# Side-chain substitutions in a minibinder against the UPF0225 protein PMI16_03187

The target was the bacterial UPF0225 protein PMI16_03187.

Target sequence: MAGKPDKQTCPCGKGIYDVCCGRFISGATVPETAEQLMRSRYTAFSLREEAYLRSTWHPDTLPDEPITAESDVKWIGLDVIKHKHLKDNDRDTDEATVEFVARFKVGGRAHRLHEVSSFVRQPDAAGVARWYYVDGAFPDDE

Starting binder sequence: ENIVGSRVRRDGENLVLVLIDKDGNETHYRVRIEDAPDGTVIVYFLDDPERIPPARLRKGMSFFELFLALRRIVDRAFQ

The two are predicted to dock like this:
């Protein structure tokens, strides 16, 4: 109905899209933690938000190829296992990791991506401090 | 055989691609990734190298792209 607010569940599973990841993807606000960024990037993969994925990828590791093009991938769930803001002498640094499992389907087949993603915080071109995705690693046996 | 799922895990210096069939049976492929000086990577499937020859992947692949690439290499080998 025209005029009713549209309350869509966020693909990342943590709440209502507009106040969960949508605010980050639209650019209305900046993720404050690596977990917020990681969840918003999962949501962006799910919605094929190519520009958001590229702009939040660290320039040293950003792929040359399109991130979401020609994909028949359907993301079907996310479970964040651990968020670790790295410390030096009990102070937060500009480094963090997020361990998660993302589930997706390709051709009707389910797959499980278990990753420890690395993130760094640094200023963007306008001098605003932002978290960036750097790379991932497969964790040891589950 | 009908593969209904997959996952990747680490085993020491190798990755292990796990394929799961409709009966729940798992087939495991040990995978070694080697970086080249130009940033590309070479992928070796250690358990069936004659059927699954080494493949070169472009540099700068995301972690997810790597997962999909490993799966596609196996799928192509068993067409």
């Amino acid at each position: 109905m025209a005029g009713k607010p549209d309350k869509q569940t966020c693909p990342c599973g943590k709440g209502i899209y507009d106040v969960c990841c949508g605010r980050f993807i639209s650019g209305a606000t900046v993720p404050e933690t690596a977990e917020q960024l990681m969840r918003s990037r999962y949501t962006a993969f799910s919605l094929r938000e190519e520009a958001y994925l590229r702009s939040t990828w660290h320039p040293d590791t950003l792929p040359d190829e399109p991130i979401t093009a020609e994909s028949d991938v359907k993301w079907i769930g996310l479970d964040v296992i651990k968020h670790k803001h790295l410390k030096d002498n009990d102070r937060d640094t500009d480094e963090a990791t997020v361990e998660f499992v993302a589930r997706f389907k390709v051709g009707g087949r389910a797959h499980r991506l278990h990753e420890v993603s690395s993130f760094v915080r640094q200023p963007d071109a306008a001098g605003v401090a932002r978290w960036y995705y750097v790379d991932g690693a497969f964790p040891d046996d589950e | 055989e009908n593969i209904v799922g997959s996952r990747v895990r680490r085993d020491g210096e190798n990755l292990v691609l796990v394929l799961i069939d409709k009966d729940g049976n798992e087939t495991h492929y040990r995978v070694r990734i080697e970086d080249a000086p130009d940033g590309t990577v070479i992928v070796y499937f250690l358990d069936d190298p004659e059927r699954i020859p080494p493949a070169r992947l472009r540099k700068g692949m995301s972690f997810f792209e790597l997962f999909l690439a490993l799966r596609r290499i196996v799928d192509r080998a068993f067409q």

All structures and outcomes described here are computed predictions, and none has been checked by experiment.

## Round 1: Glu65Asn

Variant Glu65Asn had a predicted affinity similar to that of the starting design. Glu65, in the binder's helix, only grazed target Pro63 and Pro66, and asparagine made equally faint contact with target Glu65, Pro66 and Ile67. With so little engagement, the charge at this position probably mattered little. The starting design was retained.

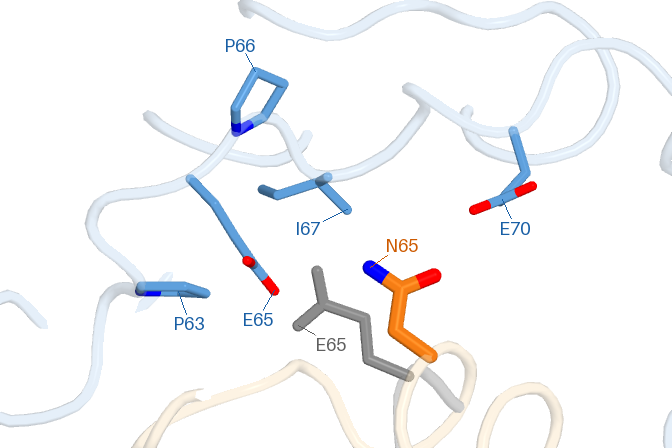
Binder Glu65Asn, with the old side chain in gray, the new one in orange, and target Pro63, Glu65, Pro66, Ile67 and Glu70 in blue. Dashes in these pictures mark polar contacts in a single prediction; the description keeps to bonds found in a majority of the models.

## Round 2: Leu68Ala

In the presence of Leu68Ala, predicted binding was greatly diminished. Leu68, in the binder's helix, had rested against target Phe104. The alanine variant could not be placed reliably on the target, so its contacts were unknown. A methyl group was plausibly too short to supply the nonpolar surface that leucine presented to the aromatic ring. Leucine stayed.

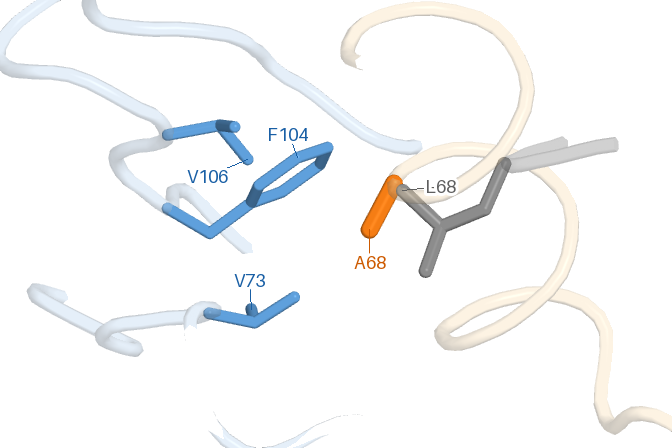
Binder Leu68Ala, shown with target Val73, Phe104 and Val106.

## Round 3: Phe63His

Phe63His, when placed in the starting design, seemed inconsequential for computed binding. From the binder's helix, Phe63 lay against target Leu113, Glu115, Gly136, Ala137 and Phe138. Histidine kept the packing along Gly136 to Phe138 and formed a hydrogen bond to the Gly136 backbone, but gave up Leu113 and Glu115. Exchanging one aromatic ring for a more polar one appeared to be an even trade, and it was not adopted.

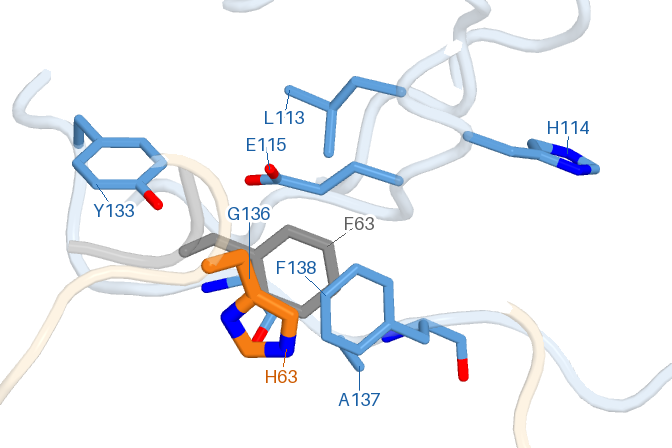
Binder Phe63His among target residues including Leu113, Glu115, Gly136 and Phe138.

## Round 4: Phe63Thr

Bearing the Phe63Thr substitution, the binder was predicted to bind far more strongly. Threonine preserved the packing against target Glu115, Gly136, Ala137 and Phe138 and added a hydrogen bond to Glu115. Contact with target Leu113 was lost at this position, as was that between binder Ser62 and target Trp57.

A compact side chain may have fitted this surface more comfortably than a ring, although this comparison alone could not separate the effect of size from that of the hydrogen bond. The variant became the best design so far.

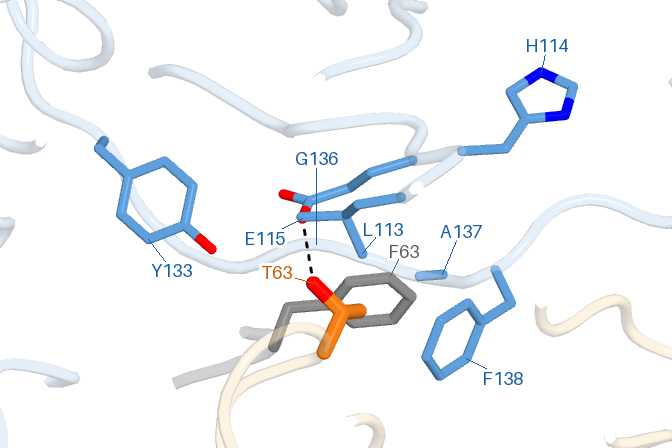
Binder Phe63Thr beside target Leu113, Glu115, Gly136, Ala137, Phe138 and their neighbors.

## Round 5: Arg71Glu

Introducing Arg71Glu gave tighter modelled binding. Arg71, in the binder's helix, had held its positive charge close to target Arg109. Glutamate turned that pairing into a salt bridge while keeping the contact with target His111, and binder Ile3 also settled against Arg109. Relief of the repulsion was a likely source of the gain, though the new attraction came with it. Glu71 was carried forward alongside Thr63.

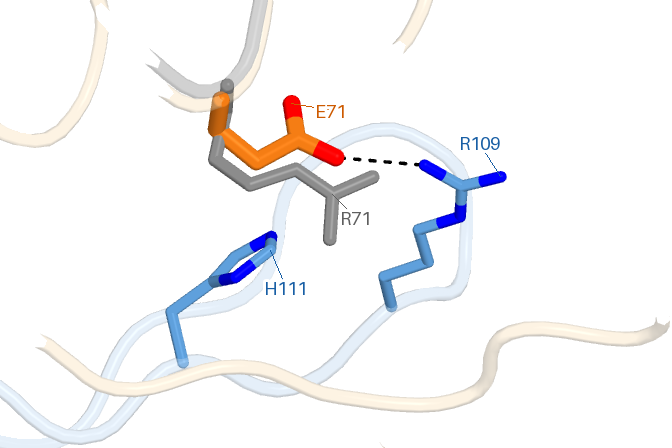
Binder Arg71Glu with target Arg109 and His111.

## Round 6: Ile3Tyr

Variant Ile3Tyr had a higher predicted affinity than the best design so far. Ile3, in the binder's N-terminal loop, already engaged target Arg109 through packing and a backbone hydrogen bond. Tyrosine kept these and added a side-chain hydrogen bond to the same arginine, while binder Ser6 gained a backbone hydrogen bond to target His111.

Tyrosine offers both a flat face and a hydroxyl, a combination that probably suited arginine better than a purely aliphatic group did. Tyr3 joined Thr63 and Glu71 in the best design so far.

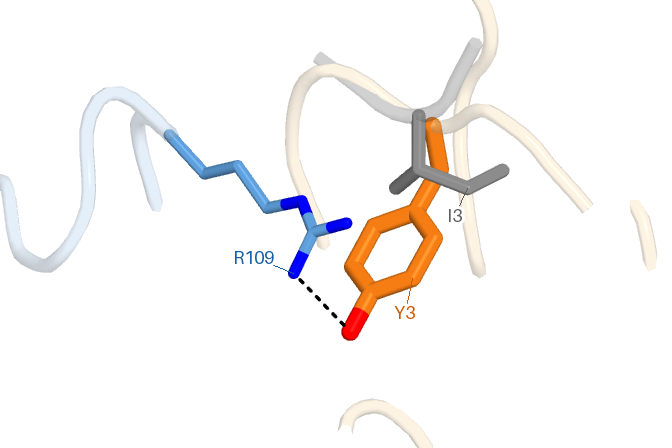
Binder Ile3Tyr next to target Arg109.

## Round 7: Arg10Gln

With Arg10Gln present, computed binding appeared essentially unaffected. Arg10, in the binder's first strand, lay against target Phe138 and hydrogen-bonded to its backbone. Glutamine gave up those interactions and leaned on target Asp140 instead. The main-chain hydrogen bond with target Pro139 survived, which may explain why the exchange was tolerated. Arg10 was kept.

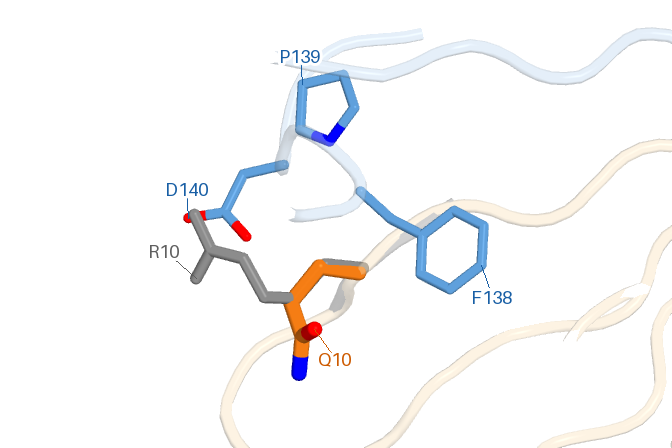
Binder Arg10Gln alongside target Phe138, Pro139 and Asp140.

## Round 8: Asp75Tyr

Placed in the best design so far, Asp75Tyr seemed to make little difference to predicted binding. Asp75, in the binder's helix, formed a salt bridge with target Arg109, whereas tyrosine packed against that residue. Meanwhile binder Tyr3 lost its backbone and side-chain hydrogen bonds to Arg109. The new packing may have roughly offset the lost polar interactions, and the substitution was set aside.

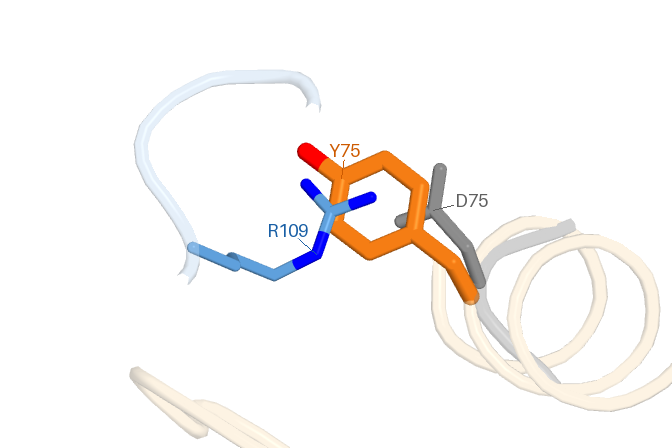
Binder Asp75Tyr with target Arg109.

## Round 9: Arg58Tyr

Carrying Arg58Tyr, the binder was expected to bind with about the same strength. Arg58, in a binder loop, lay against target Glu65 and formed a salt bridge with it, while tyrosine found no lasting contact with the target. The ion pair apparently contributed little, as is common when water competes for the charged groups. Arg58 remained in place.

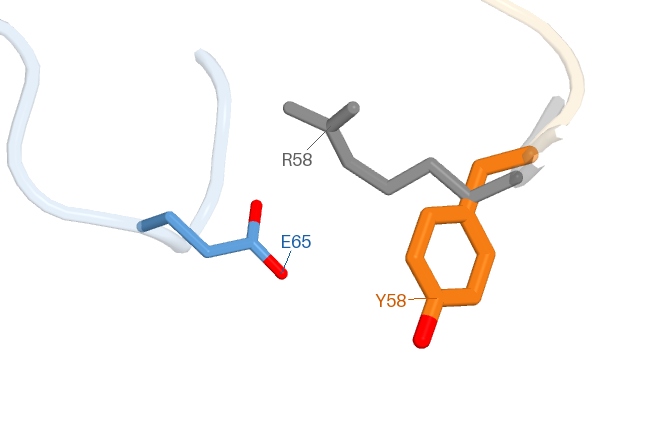
Binder Arg58Tyr and target Glu65.

## Round 10: Phe67Val

When Phe67Val was introduced, the prediction was looser binding. Phe67 reached from the binder's helix to target Phe104, His111, Arg112, Leu113 and Phe138, but valine reached only His111 and Phe138. Binder Ser6 also lost its hydrogen bonds to target His111, and binder Thr63 its contact with target Gly136.

New contacts arose nearby: binder Leu66 met target Phe138, binder Leu68 met target His111, and binder Glu71 hydrogen-bonded to that histidine. They apparently could not replace a large ring spanning this mostly aromatic and nonpolar patch. Phe67 was retained.

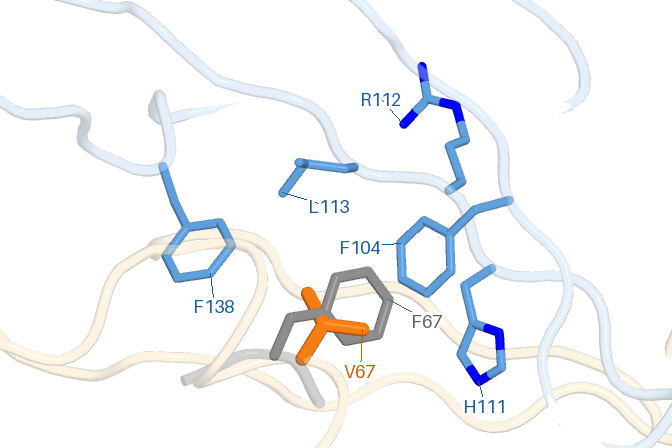
Binder Phe67Val amid target Phe104, His111, Arg112, Leu113 and Phe138.

## Round 11: Asp11Glu

Variant Asp11Glu was similar in computed affinity to the best design so far. Asp11, in the binder's first strand, sat near the like charge of target Asp140. The longer glutamate made no persistent contact with the target. Escaping that pairing brought no evident benefit, which suggested that any repulsion had been weak. The substitution was not taken up.

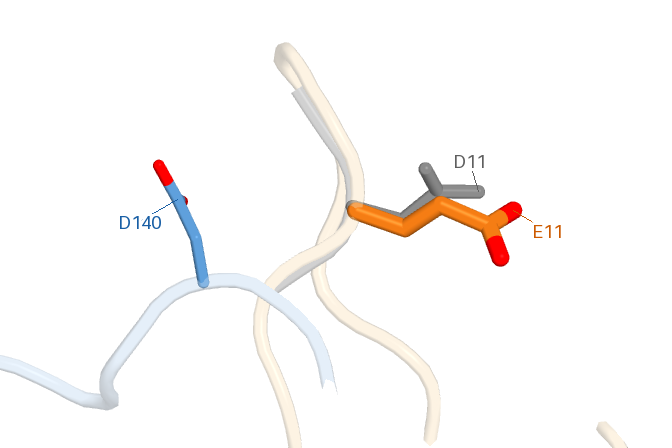
Binder Asp11Glu shown with target Asp140.

## Round 12: Leu66Thr

In the presence of Leu66Thr, modelled binding appeared much the same. Leu66, in the binder's helix, only brushed target Phe138, and threonine packed against it more definitely. That ring was already served by binder Val8, Arg10, Leu15, Thr63 and Phe67, so a further small neighbor may have had little to add. Leu66 stayed.

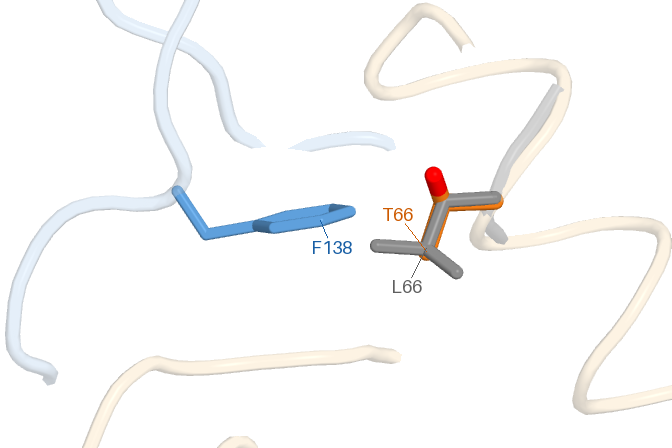
Binder Leu66Thr near target Phe138.

## Round 13: Thr63Ser

Thr63Ser, when placed in the best design so far, seemed neutral for predicted binding. Serine still lay against target Glu115 and Phe138 but no longer packed against Gly136 and Ala137, and its hydrogen bond went to the Gly136 backbone instead of Glu115. Neither threonine's methyl group nor its particular bonding partner therefore looked essential. Thr63 was kept.

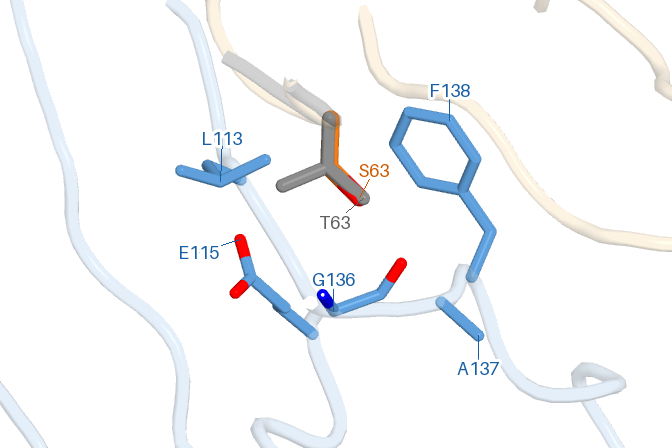
Binder Thr63Ser with target Leu113, Glu115, Gly136, Ala137 and Phe138.

## Round 14: Val8Ile

Bearing Val8Ile, the binder had roughly unchanged predicted affinity. At this position in the binder's first strand, valine and isoleucine both rested on target Phe138. Both are nonpolar, β-branched residues well suited to strands, and the extra carbon found no new partner. Val8 was retained.

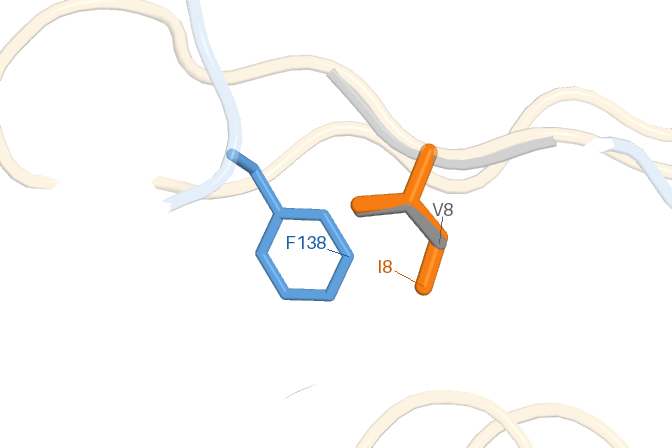
Binder Val8Ile beside target Phe138.

## Round 15: Thr63Ile

On introducing Thr63Ile, computed binding held steady. Isoleucine could not hydrogen-bond to target Glu115, but it kept threonine's packing partners and added target Leu113. Binder Ser62 also regained its contact with target Trp57.

These were the contacts seen with phenylalanine, which had fared far worse than threonine, so the contacts alone did not explain the ranking. Taken together, the variants at position 63 suggested that a modest, nonaromatic shape mattered more than a hydrogen bond. Thr63 again stayed.

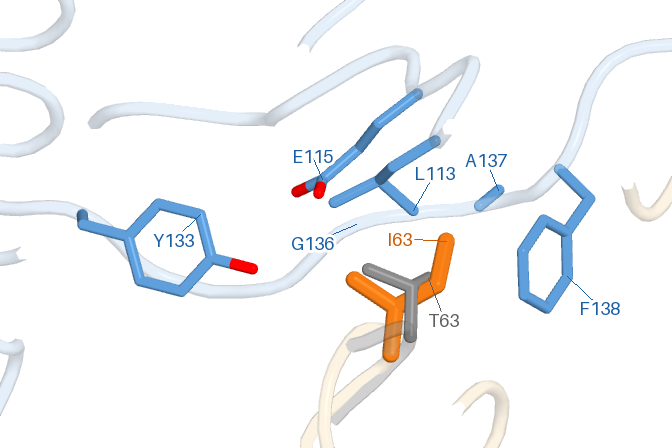
Binder Thr63Ile among target Leu113, Glu115, Tyr133, Gly136, Ala137 and Phe138.

## Round 16: Glu71Leu

For variant Glu71Leu, predicted affinity was close to that of the best design so far. Leucine maintained the packing against target His111 but gave up the salt bridge to target Arg109, and binder Phe67 lost contact with target Phe138. That a neutral residue served about as well implied that the gain from Arg71Glu had come mainly from removing the positive charge. Glu71 was kept.

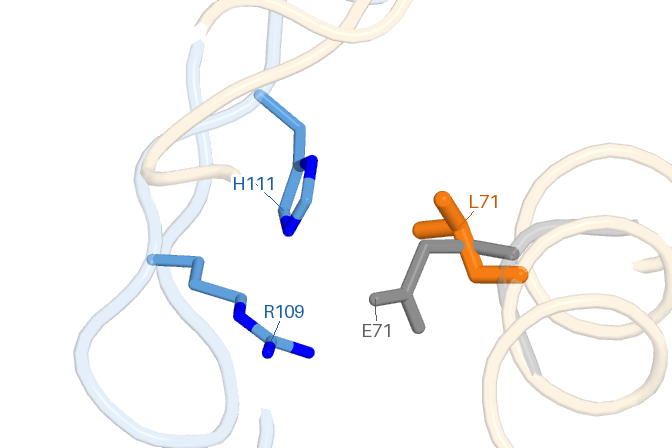
Binder Glu71Leu with target Arg109 and His111.

## Round 17: Asp75Glu

With Asp75Glu in place, predicted binding appeared unaffected. The longer acid still formed a salt bridge from the binder's helix to target Arg109, although binder Tyr3 lost its side-chain hydrogen bond to that residue. The flexible arginine could presumably accommodate a carboxylate at either reach. The substitution was not carried forward.

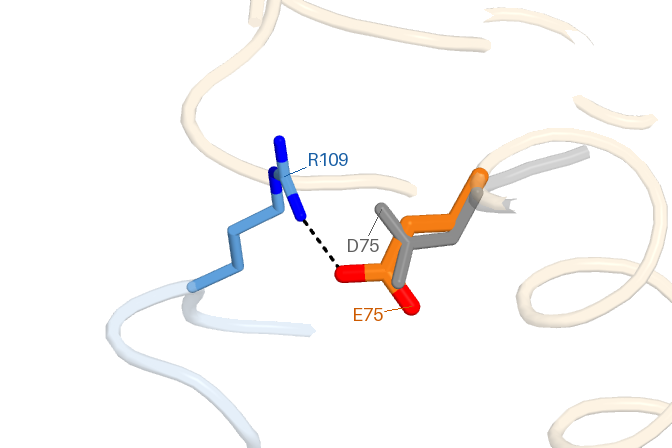
Binder Asp75Glu next to target Arg109.

## Round 18: Leu68Gln

Leu68Gln, placed in the best design so far, seemed unfavorable to modelled binding. In this background, binder Leu68 made only light contact with target Val73, Phe104 and Val106, and glutamine merely skimmed Val73. Elsewhere, binder Phe64 lost its packing against target Leu113, binder Ser6 its backbone hydrogen bond to target His111, and binder Glu71 its salt bridge to target Arg109. Glu71 gained a hydrogen bond to His111, while binder Glu65 drew near the like charge of target Glu65.

Leucine's faint contacts hardly accounted for the decline by themselves. Together with the alanine result, the changes suggested that its nonpolar bulk helped seat the helix on the target. Leu68 was retained.

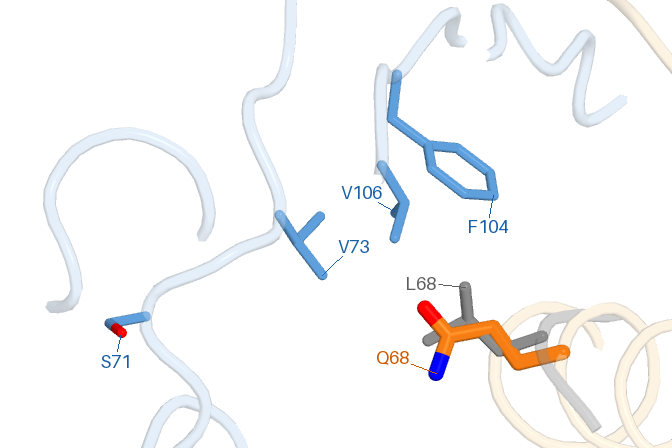
Binder Leu68Gln with target Ser71, Val73, Phe104 and Val106.

## The final design

The best design overall was Ile3Tyr + Phe63Thr + Arg71Glu. It ranked far above the starting design in predicted binding, and its interface was modelled with confidence.

Final binder sequence: ENYVGSRVRRDGENLVLVLIDKDGNETHYRVRIEDAPDGTVIVYFLDDPERIPPARLRKGMSTFELFLALERIVDRAFQ

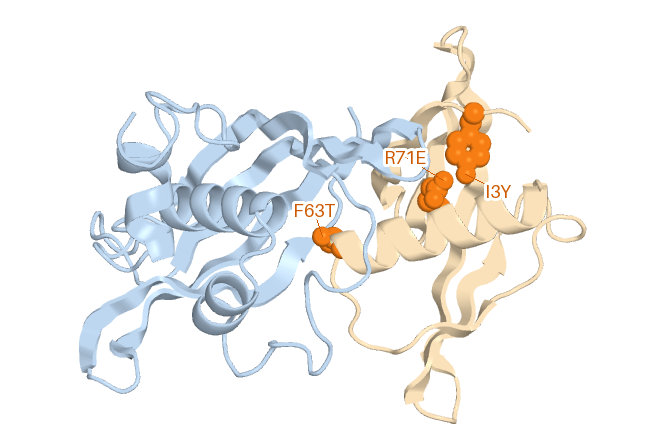
The whole final complex, with the target in pale blue, the binder in pale orange, and binder Tyr3, Thr63 and Glu71 as orange spheres.

## What this target wants from a binder

The predictions favored a binder that combined backbone pairing with a nonpolar helix face. In the binder's first strand, Val4, Ser6 and Arg10 made main-chain hydrogen bonds to the target at Ala110, Arg112 and Pro139. On the helix, position 67 did better with a large aromatic ring than with valine, and position 68 better with leucine than with a small or polar residue. Binder Phe64, which was never varied, covered target Val73, Trp75, Phe104 and Leu113.

Bulk was not favored everywhere. Binder position 63, facing target Glu115 and Gly136 to Phe138, preferred a compact, nonaromatic side chain: threonine, serine and isoleucine served about equally, whereas phenylalanine and histidine fell well behind. Around target Arg109, the predictions favored tyrosine over isoleucine at binder position 3, and an acidic or neutral residue, glutamate or leucine, at position 71. The substitutions tried at binder positions 8, 10, 11, 58, 65, 66 and 75 made little difference, even where a salt bridge was lost.

By these predictions, the features to avoid in the binder were a ring at position 63, a small side chain at 67, a loss of nonpolar bulk at 68, and a positive charge at 71 beside target Arg109.